# Editing an antibody Fv against a calcium-binding protein

The target, a calcium-binding protein: MTERDEEREERIKMEIIVDAYTQDEQAMGWHIYLEEMMDFPFEVRCIDEQEVSPLEEGETVRVIGKPSSEPSLRQQFVTIEWNDREFGVPLSQLEPVEASADTEQAVADWHYWLER

The starting Fv: VH: QVQLPESGPRLVKPSETLSLTCSVSGESVFGPNQYWTWIRQHPGKGLEWIGNIDVKGNTDYSPSLKTRLTISIDTSKNQFYLRLNSATAADTAVYYCARLNPLLRKKKGFIFRKIVWGQGTTVTVSS VL: DIVMTQSPLSLPVTPGEPASISCRSSQSLYYSNIINLVDWYLQKPGQSPQLLIYLSTMRRSGVPDRFSGSGSGTYFTLKISRVEAEDVGVYYCMQKRQLPLTFGQGTKVEIK

Predicted structure:
């Protein structure tokens, strides 16, 4: 259970989901924020194995973008480069490895949101 | 939810100053990147952007109105204002205030999310 | 300035039939993925403009799902799958890529 973080709460309210009143509008707000703040490309480590993803815990891969698929409040995908191929994996299973401050903030904000 | 009621005189004489007030209420207002905006609609015609102001007082004005136009803000009263000098019949319109919420941007340009509009107030410029 | 051009400018409709309005921009409004910086408004008689669709495809809360927006780059479409009597009014597209904000000329939708 993540403790309340007033700075993240303010950022969510004023920047991420501002003027968004439905789940779809809020999900789009998150999609825009995540795509704009993450500095592609960056490296990540898989911290959680999920059925929708081929990644195994501990694997390091490179995130190269955010896909066109419709976002949701519980699932946001990123595009990884893996074995010379590209495909989407859940951001929820990933943790940045020495990424920019903006990228680390964005990913941490998403993990915070999921655990609320 | 943000509300943006407009108020001011509905009749203005030619050559006088058109003055309007937008009273702002609701959550998530007067953020550092928000733009407070005037837009108008002439009778039987389309919509025209007039100008913006941010909470620091920085303005952007429509080039066609710039020489007559002043937009100002008073965050202590939760209001921003439109003043258009030397009014003519061409200034007869419905005037709307609006809030522009920019995308969080690391890039150049003016890119906005959803725009929130007031209800509009009709101003007639006539003798 | 980005010029927004709507077609048609007048659209007589029969209730229950589909309707389609197009909007062309003089510059690309593409932002990323499915996001394009164009909004659609409906102004019903005697009322202020009401947001229907923002960012090309997002329905505002409370807008019926018979309204849909699509398009990318410089060409955008608003569709009404089954027109109802309450849908009459003037529809506007608007670009929000840059200042000045600019609007299409409007499409007047009215019952035949």
């Amino acid at each position: 259970m993540t403790e309340r973080d007033e700075e993240r709460e303010e950022r969510i309210k004023m920047e991420i989901i501002v003027d968004a009143y439905t789940q779809d509008e809020q999900a789009m707000g998150w999609h825009i924020y995540l795509e704009e703040m993450m500095d592609f490309p960056f490296e990540v480590r898989c911290i959680d194995e999920q059925e929708v993803s081929p990644l195994e815990e501990g694997e390091t891969v490179r995130v190269i973008g955010k896909p066109s698929s419709e976002p949701s409040l519980r699932q946001q995908f990123v595009t990884i480069e893996w074995n010379d191929r590209e495909f989407g994996v859940p951001l929820s299973q990933l943790e940045p490895v020495e990424a920019s401050a903006d990228t680390e903030q964005a990913v941490a904000d998403w993990h915070y949101w999921l655990e609320r | 939810q943000v509300q943006l009621p407009e108020s001011g005189p509905r009749l203005v004489k030619p050559s006088e100053t058109l003055s309007l007030t937008c009273s702002v209420s609701g959550e998530s207002v007067f953020g550092p990147n928000q733009y407070w905006t005037w837009i108008r609609q002439h009778p039987g015609k389309g919509l025209e952007w007039i100008g913006n102001i941010d909470v620091k007082g920085n303005t952007d004005y429509s080039p066609s109105l710039k020489t007559r136009l002043t937009i100002s803000i008073d965050t202590s009263k939760n209001q921003f204002y439109l003043r258009l000098n030397s009014a003519t019949a061409a200034d007869t319109a419905v005037y709307y205030c609006a809030r522009l919420n920019p995308l969080l941007r690391k890039k150049k340009g003016f890119i906005f999310r959803k725009i929130v509009w007031g209800q509009g107030t009709t101003v007639t410029v006539s003798s | 300035d980005i010029v927004m051009t709507q077609s048609p400018l007048s659209l007589p409709v029969t209730p229950g039939e589909p309707a389609s309005i197009s909007c062309r921009s003089s510059q690309s409004l593409y932002y990323s993925n499915i996001i394009n910086l164009v909004d659609w408004y409906l102004q019903k008689p005697g009322q202020s403009p009401q947001l229907l669709i923002y960012l090309s495809t997002m329905r505002r809360s409370g807008v019926p799902d018979r309204f849909s927006g699509s398009g990318s780059g410089t060409y955008f479409t608003l569709k009404i799958s089954r027109v109802e009597a309450e849908d009459v009014g003037v529809y506007y597209c608007m670009q929000k890529r840059q200042l000045p904000l600019t609007f299409g000329q409007g499409t007047k939708v009215e019952i035949k």

The site is largely acidic. Target Glu15, Asp19, Glu25, Glu35 and Glu36 accompany the hydrophobic helix residues Met14, Met28 and Ile32. Binder residues are marked heavy or light, and all others belong to the target. Numbering is sequential along each chain. All structures and outcomes come from prediction, with nothing measured in a laboratory.

## Design 1

The first parent, or best design so far, is the starting Fv. Heavy glutamine 34 to tryptophan (CDR-H1) accompanies light asparagine 33 to serine (CDR-L1). The glutamine grazes Met14, while the asparagine touches Ser68 and hydrogen-bonds to Glu35 and the Lys66 backbone.

With both edits, the complex is predicted to be more stable, and this design becomes the parent. The tryptophan packs against Met14, and the serine bonds to His31 and Glu35. Either hydrophobic burial or the rearranged bonding could be responsible.

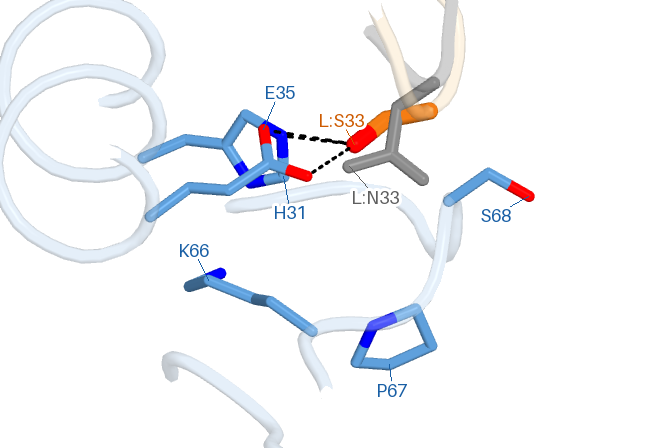
Light asparagine 33 (gray) to serine (orange), with target His31, Glu35, Lys66 and Ser68 in blue. The close-ups each come from a single predicted structure, whose polar contacts are dashed; only those that persist from model to model count as bonds in the text.

## Design 2

Light methionine 58 to valine (CDR-L2) replaces a residue lying against Asp24, Glu25 and Met28.

Carrying valine, the binder is predicted to bind better, and the edit is kept. Contact with Glu25 and Met28 persists, and light Ile34 now reaches His31 and Pro71. A shorter side chain may let the light chain settle closer.

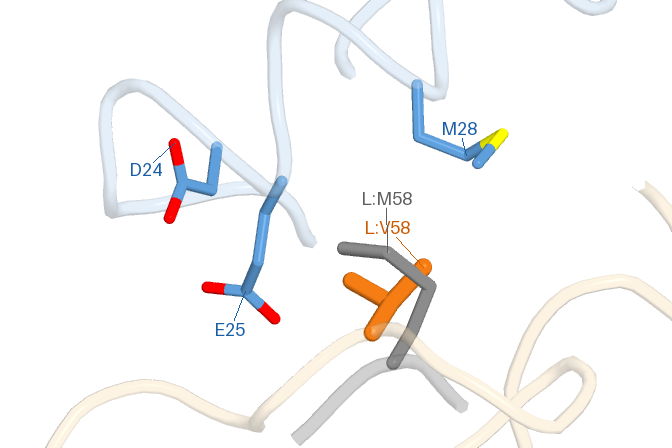
Light methionine 58 to valine, beside target Asp24, Glu25 and Met28.

## Design 3

Heavy lysine 107 to alanine (CDR-H3) shortens a side chain resting on Glu36.

This variant is expected to engage the target about as strongly as the parent, which stays. Alanine only brushes Glu36, suggesting that the lysine's packing contributes little here.

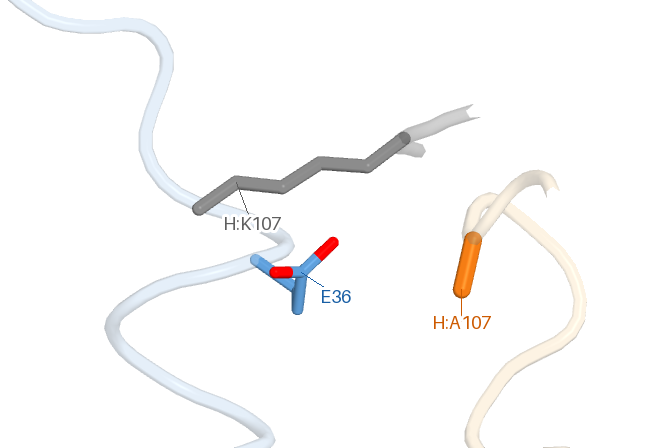
Heavy lysine 107 to alanine near target Glu36, with the old binder overlaid on the new pose.

## Design 4

Light serine 33 to aspartate joins light leucine 55 to phenylalanine (CDR-L2). The serine bonds to His31 and Glu35, and the leucine skims Met28 and Ile32.

With these edits, the modelled complex is far less stable, and both are dropped. Phenylalanine packs against Met28 and Ile32, but aspartate bonds to Ser68 in place of serine's partners, and light Ser32 also loses Glu35. Repulsion between aspartate and Glu35 is plausible, although the ring may share the blame.

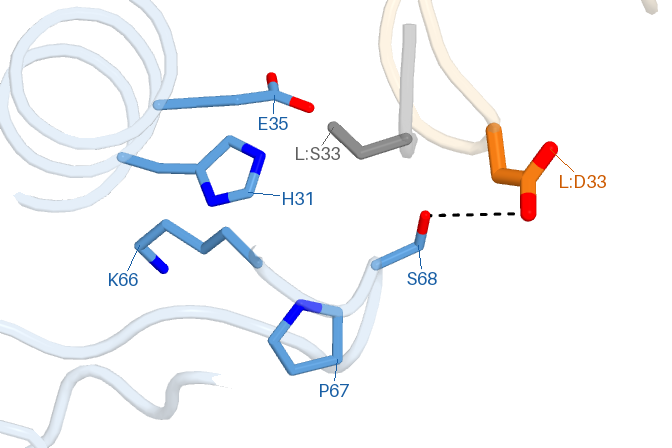
Light serine 33 to aspartate, with target His31, Glu35 and Ser68.

## Design 5

Heavy asparagine 101 to phenylalanine (CDR-H3) accompanies light serine 61 to aspartate (CDR-L2). The asparagine hydrogen-bonds to Asp19, while the serine grazes Tyr21, Thr22 and Glu25.

Carrying both, the binder is predicted to bind much like the parent, and neither is kept. Phenylalanine finds no stable partner. Aspartate gains Tyr21 packing and a backbone hydrogen bond with Glu25, but sits near that residue's negative charge. Gains and losses may cancel.

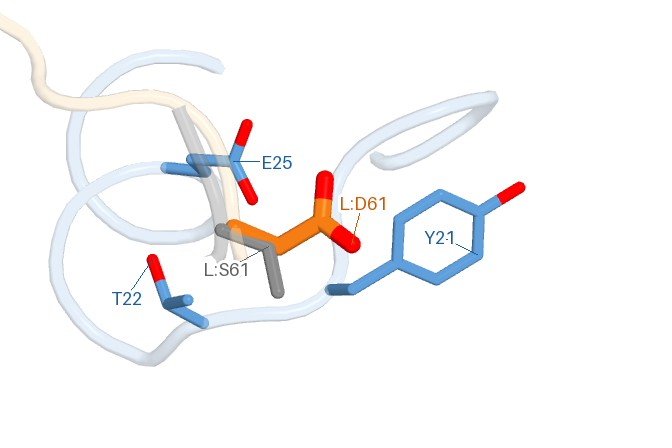
Light serine 61 to aspartate, with target Tyr21, Thr22 and Glu25.

## Design 6

CDR-H3 receives heavy leucine 103 to tyrosine and heavy arginine 113 to lysine. Both original residues touch Ile32, and the arginine bonds to the backbone of Glu15 and Ile16.

The variant's predicted engagement roughly matches that of the parent, which stays. Tyrosine adds Tyr33 and Glu36 contacts, perhaps offsetting lysine's loss of the Ile16 bond.

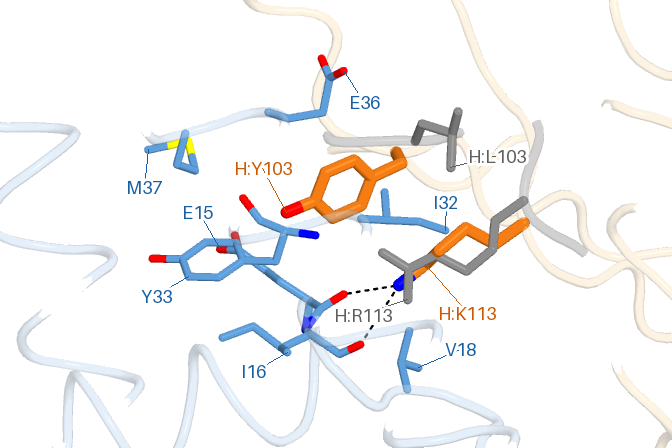
Heavy arginine 113 to lysine and leucine 103 to tyrosine, with target Glu15, Ile16, Ile32, Tyr33 and Glu36.

## Design 7

Heavy leucine 104 to serine and heavy glycine 109 to threonine also fall in CDR-H3. The leucine lies against Tyr33, whereas the glycine has no lasting contact.

Once both are acquired, the complex is predicted to be more stable, giving a new parent. Serine rests on Glu36, threonine has no steady partner, and light Ser61 gains Tyr21 packing. A small polar residue may suit this acidic spot, or threonine may shape the loop.

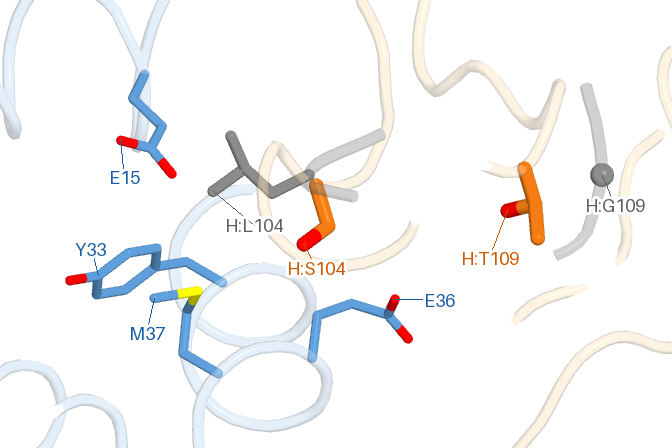
Heavy leucine 104 to serine and glycine 109 to threonine, with target Tyr33 and Glu36.

## Design 8

Heavy arginine 113 to tyrosine is paired with light serine 61 to proline. The arginine holds the Glu15 and Ile16 backbone, while the serine touches Tyr21 and makes a backbone bond with Glu25.

Carrying this pair, the binder is predicted to bind far worse, and the parent stands. Tyrosine bonds to the Glu25 backbone instead, and proline packs against Tyr21, Thr22 and Glu25 without bonding. Losing the original hydrogen bonds at either position could explain the drop.

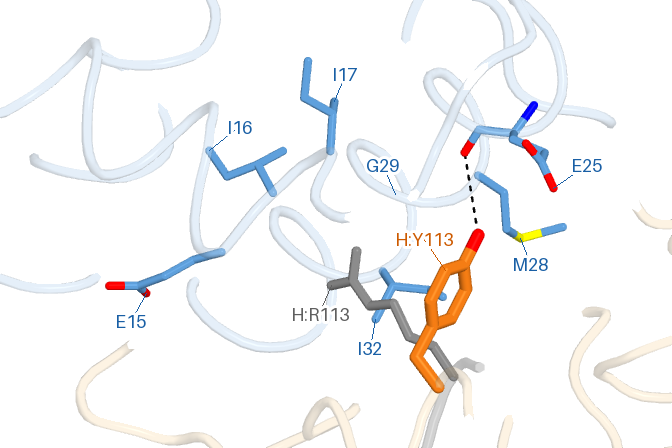
Heavy arginine 113 to tyrosine, with target Glu15, Ile16, Glu25 and Ile32.

## Design 9

Heavy leucine 103 to tryptophan enlarges a residue resting on Ile32.

The tryptophan variant is expected to engage less strongly and is set aside. The ring also reaches Glu15, Tyr33, Glu36 and Met37, but heavy Asn101 loses its Asp19 bond, and heavy Ser104 and Arg105 lose packing. The bulk probably displaces its neighbours.

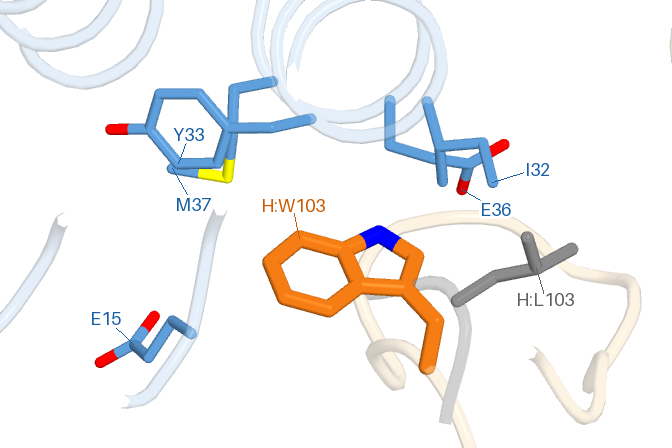
Heavy leucine 103 to tryptophan, with target Glu15, Ile32, Tyr33, Glu36 and Met37.

## Design 10

Heavy arginine 113 to tyrosine now accompanies light tyrosine 31 to arginine (CDR-L1). In the parent, the heavy arginine bonds to the Glu15 and Ile16 backbone, and the light tyrosine to Glu36.

With these edits, the computed complex is less stable, and neither is retained. Light Arg31 forms a salt bridge with Glu36 as heavy Lys107 loses its own, and heavy Tyr113 keeps only the Ile32 packing. Exchanging salt bridges probably cannot repay the lost backbone bonds.

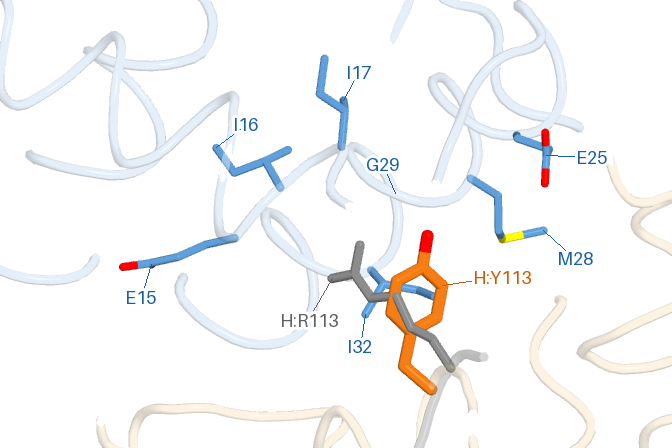
Heavy arginine 113 to tyrosine, beside target Glu15, Ile16 and Ile32.

## Design 11

Heavy lysine 114 to arginine (CDR-H3) joins light serine 33 to asparagine. The lysine pairs with Glu25 and bonds to the Asp19 backbone, while the serine bonds to His31 and Glu35.

Carrying both, the binder is predicted to bind far worse, so the parent remains. Arginine preserves lysine's interactions. Asparagine trades His31 for the Lys66 and Ser68 backbone, light Ile34 and Ile35 also leave His31, and heavy Arg105 nears the like-charged Arg11. Disruption around His31 may matter, though neither edit is isolated.

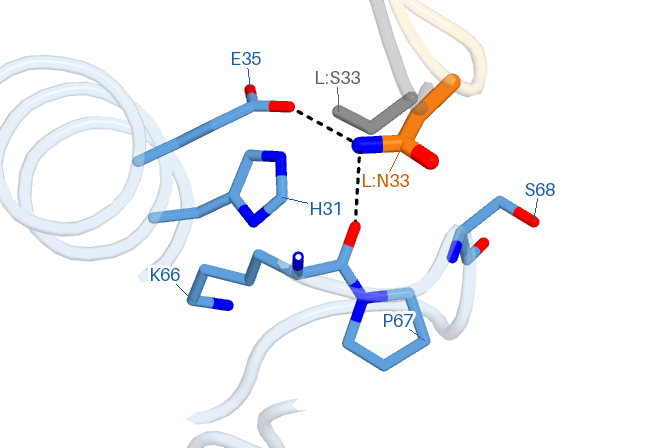
Light serine 33 to asparagine, with target His31, Glu35, Lys66 and Ser68.

## Design 12

Heavy leucine 103 to phenylalanine accompanies light isoleucine 34 to proline (CDR-L1). The leucine touches Ile32, and the isoleucine lies against Met28, His31, Ser68 and Pro71.

This variant is modelled as engaging less strongly and is dropped. Phenylalanine adds Glu36 contact, but heavy Asn101 loses its Asp19 bond, and proline merely skims Met28 and Ser68. Lost light-chain packing and a disturbed CDR-H3 are both possible causes.

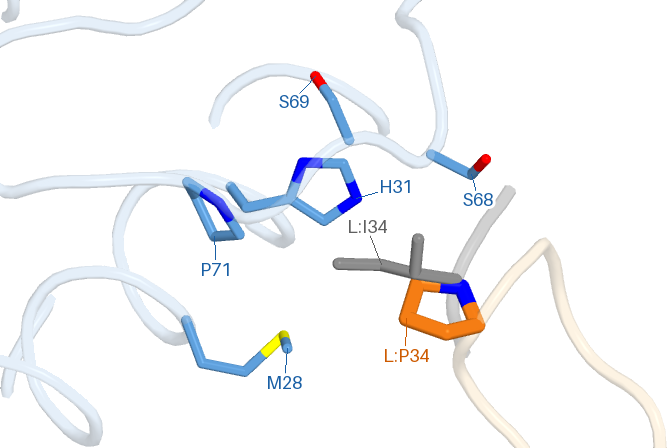
Light isoleucine 34 to proline, with target Met28, His31, Ser68 and Pro71.

## Design 13

Light arginine 60 to glutamine (CDR-L2) neutralises a residue that grazes Glu25.

With glutamine, the complex is predicted to be about as stable as before, and the parent stays. The contact remains marginal, so the charge probably adds little.

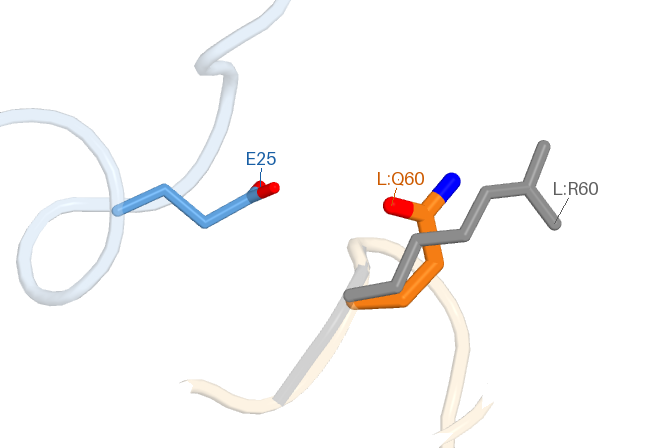
Light arginine 60 to glutamine, near target Glu25.

## Design 14

Heavy serine 104 to leucine is combined with light valine 58 to isoleucine. The serine touches Glu36, and the valine Glu25 and Met28.

Carrying these edits, the binder is predicted to bind worse, and neither is kept. Leucine shifts to Tyr33 and Met37, heavy Arg105 loses its Glu15 packing, and isoleucine keeps valine's partners. One or both positions seem to prefer the smaller residue.

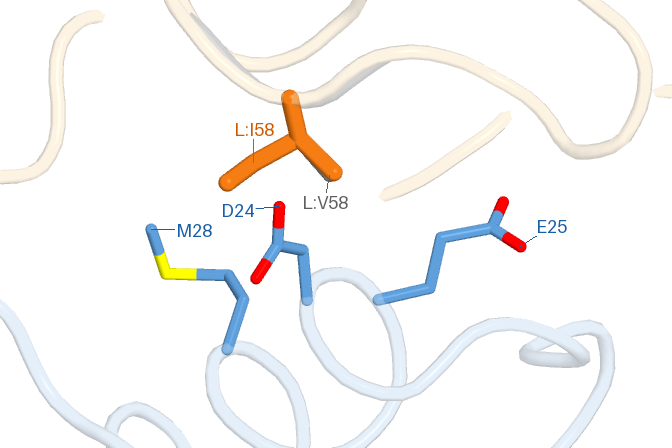
Light valine 58 to isoleucine, with target Asp24, Glu25 and Met28.

## What the target wants from a binder

Design 7 is the best overall, with far better predicted binding than the start. It carries heavy Trp34, Ser104 and Thr109, and light Ser33 and Val58.

Its sequence: VH: QVQLPESGPRLVKPSETLSLTCSVSGESVFGPNWYWTWIRQHPGKGLEWIGNIDVKGNTDYSPSLKTRLTISIDTSKNQFYLRLNSATAADTAVYYCARLNPLSRKKKTFIFRKIVWGQGTTVTVSS VL: DIVMTQSPLSLPVTPGEPASISCRSSQSLYYSSIINLVDWYLQKPGQSPQLLIYLSTVRRSGVPDRFSGSGSGTYFTLKISRVEAEDVGVYYCMQKRQLPLTFGQGTKVEIK

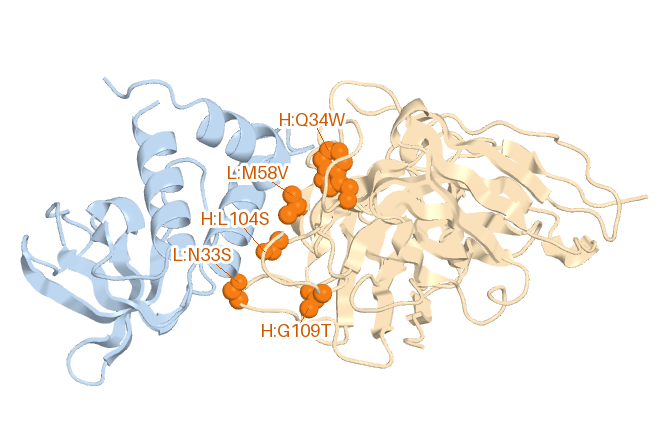
The final complex, with the target pale blue, the binder pale orange and side chains that differ from the start as orange spheres.

The predictions favor a basic CDR-H3 facing the acidic surface. Heavy Arg99 pairs with Asp19, heavy Arg105 with Glu15, heavy Lys106 with Asp39 and Asp102, and heavy Lys114 with Glu25. Heavy 113 appears to need a long hydrogen-bond donor, arginine or perhaps lysine, that reaches the target backbone. Hydrophobic packing comes from heavy Trp34 on Met14, heavy Leu103 on Ile32, and light Ile34 on Met28, His31 and Pro71.

Compact side chains are favored elsewhere: valine at light 58, the only gain isolated by a single edit, and, less certainly, serine at light 33 and heavy 104. The predictions disfavor tryptophan at heavy 103 despite its wider contacts. On the weaker evidence of paired edits, they also disfavor tyrosine at heavy 113, aspartate or asparagine at light 33, and proline at light 34 or 61.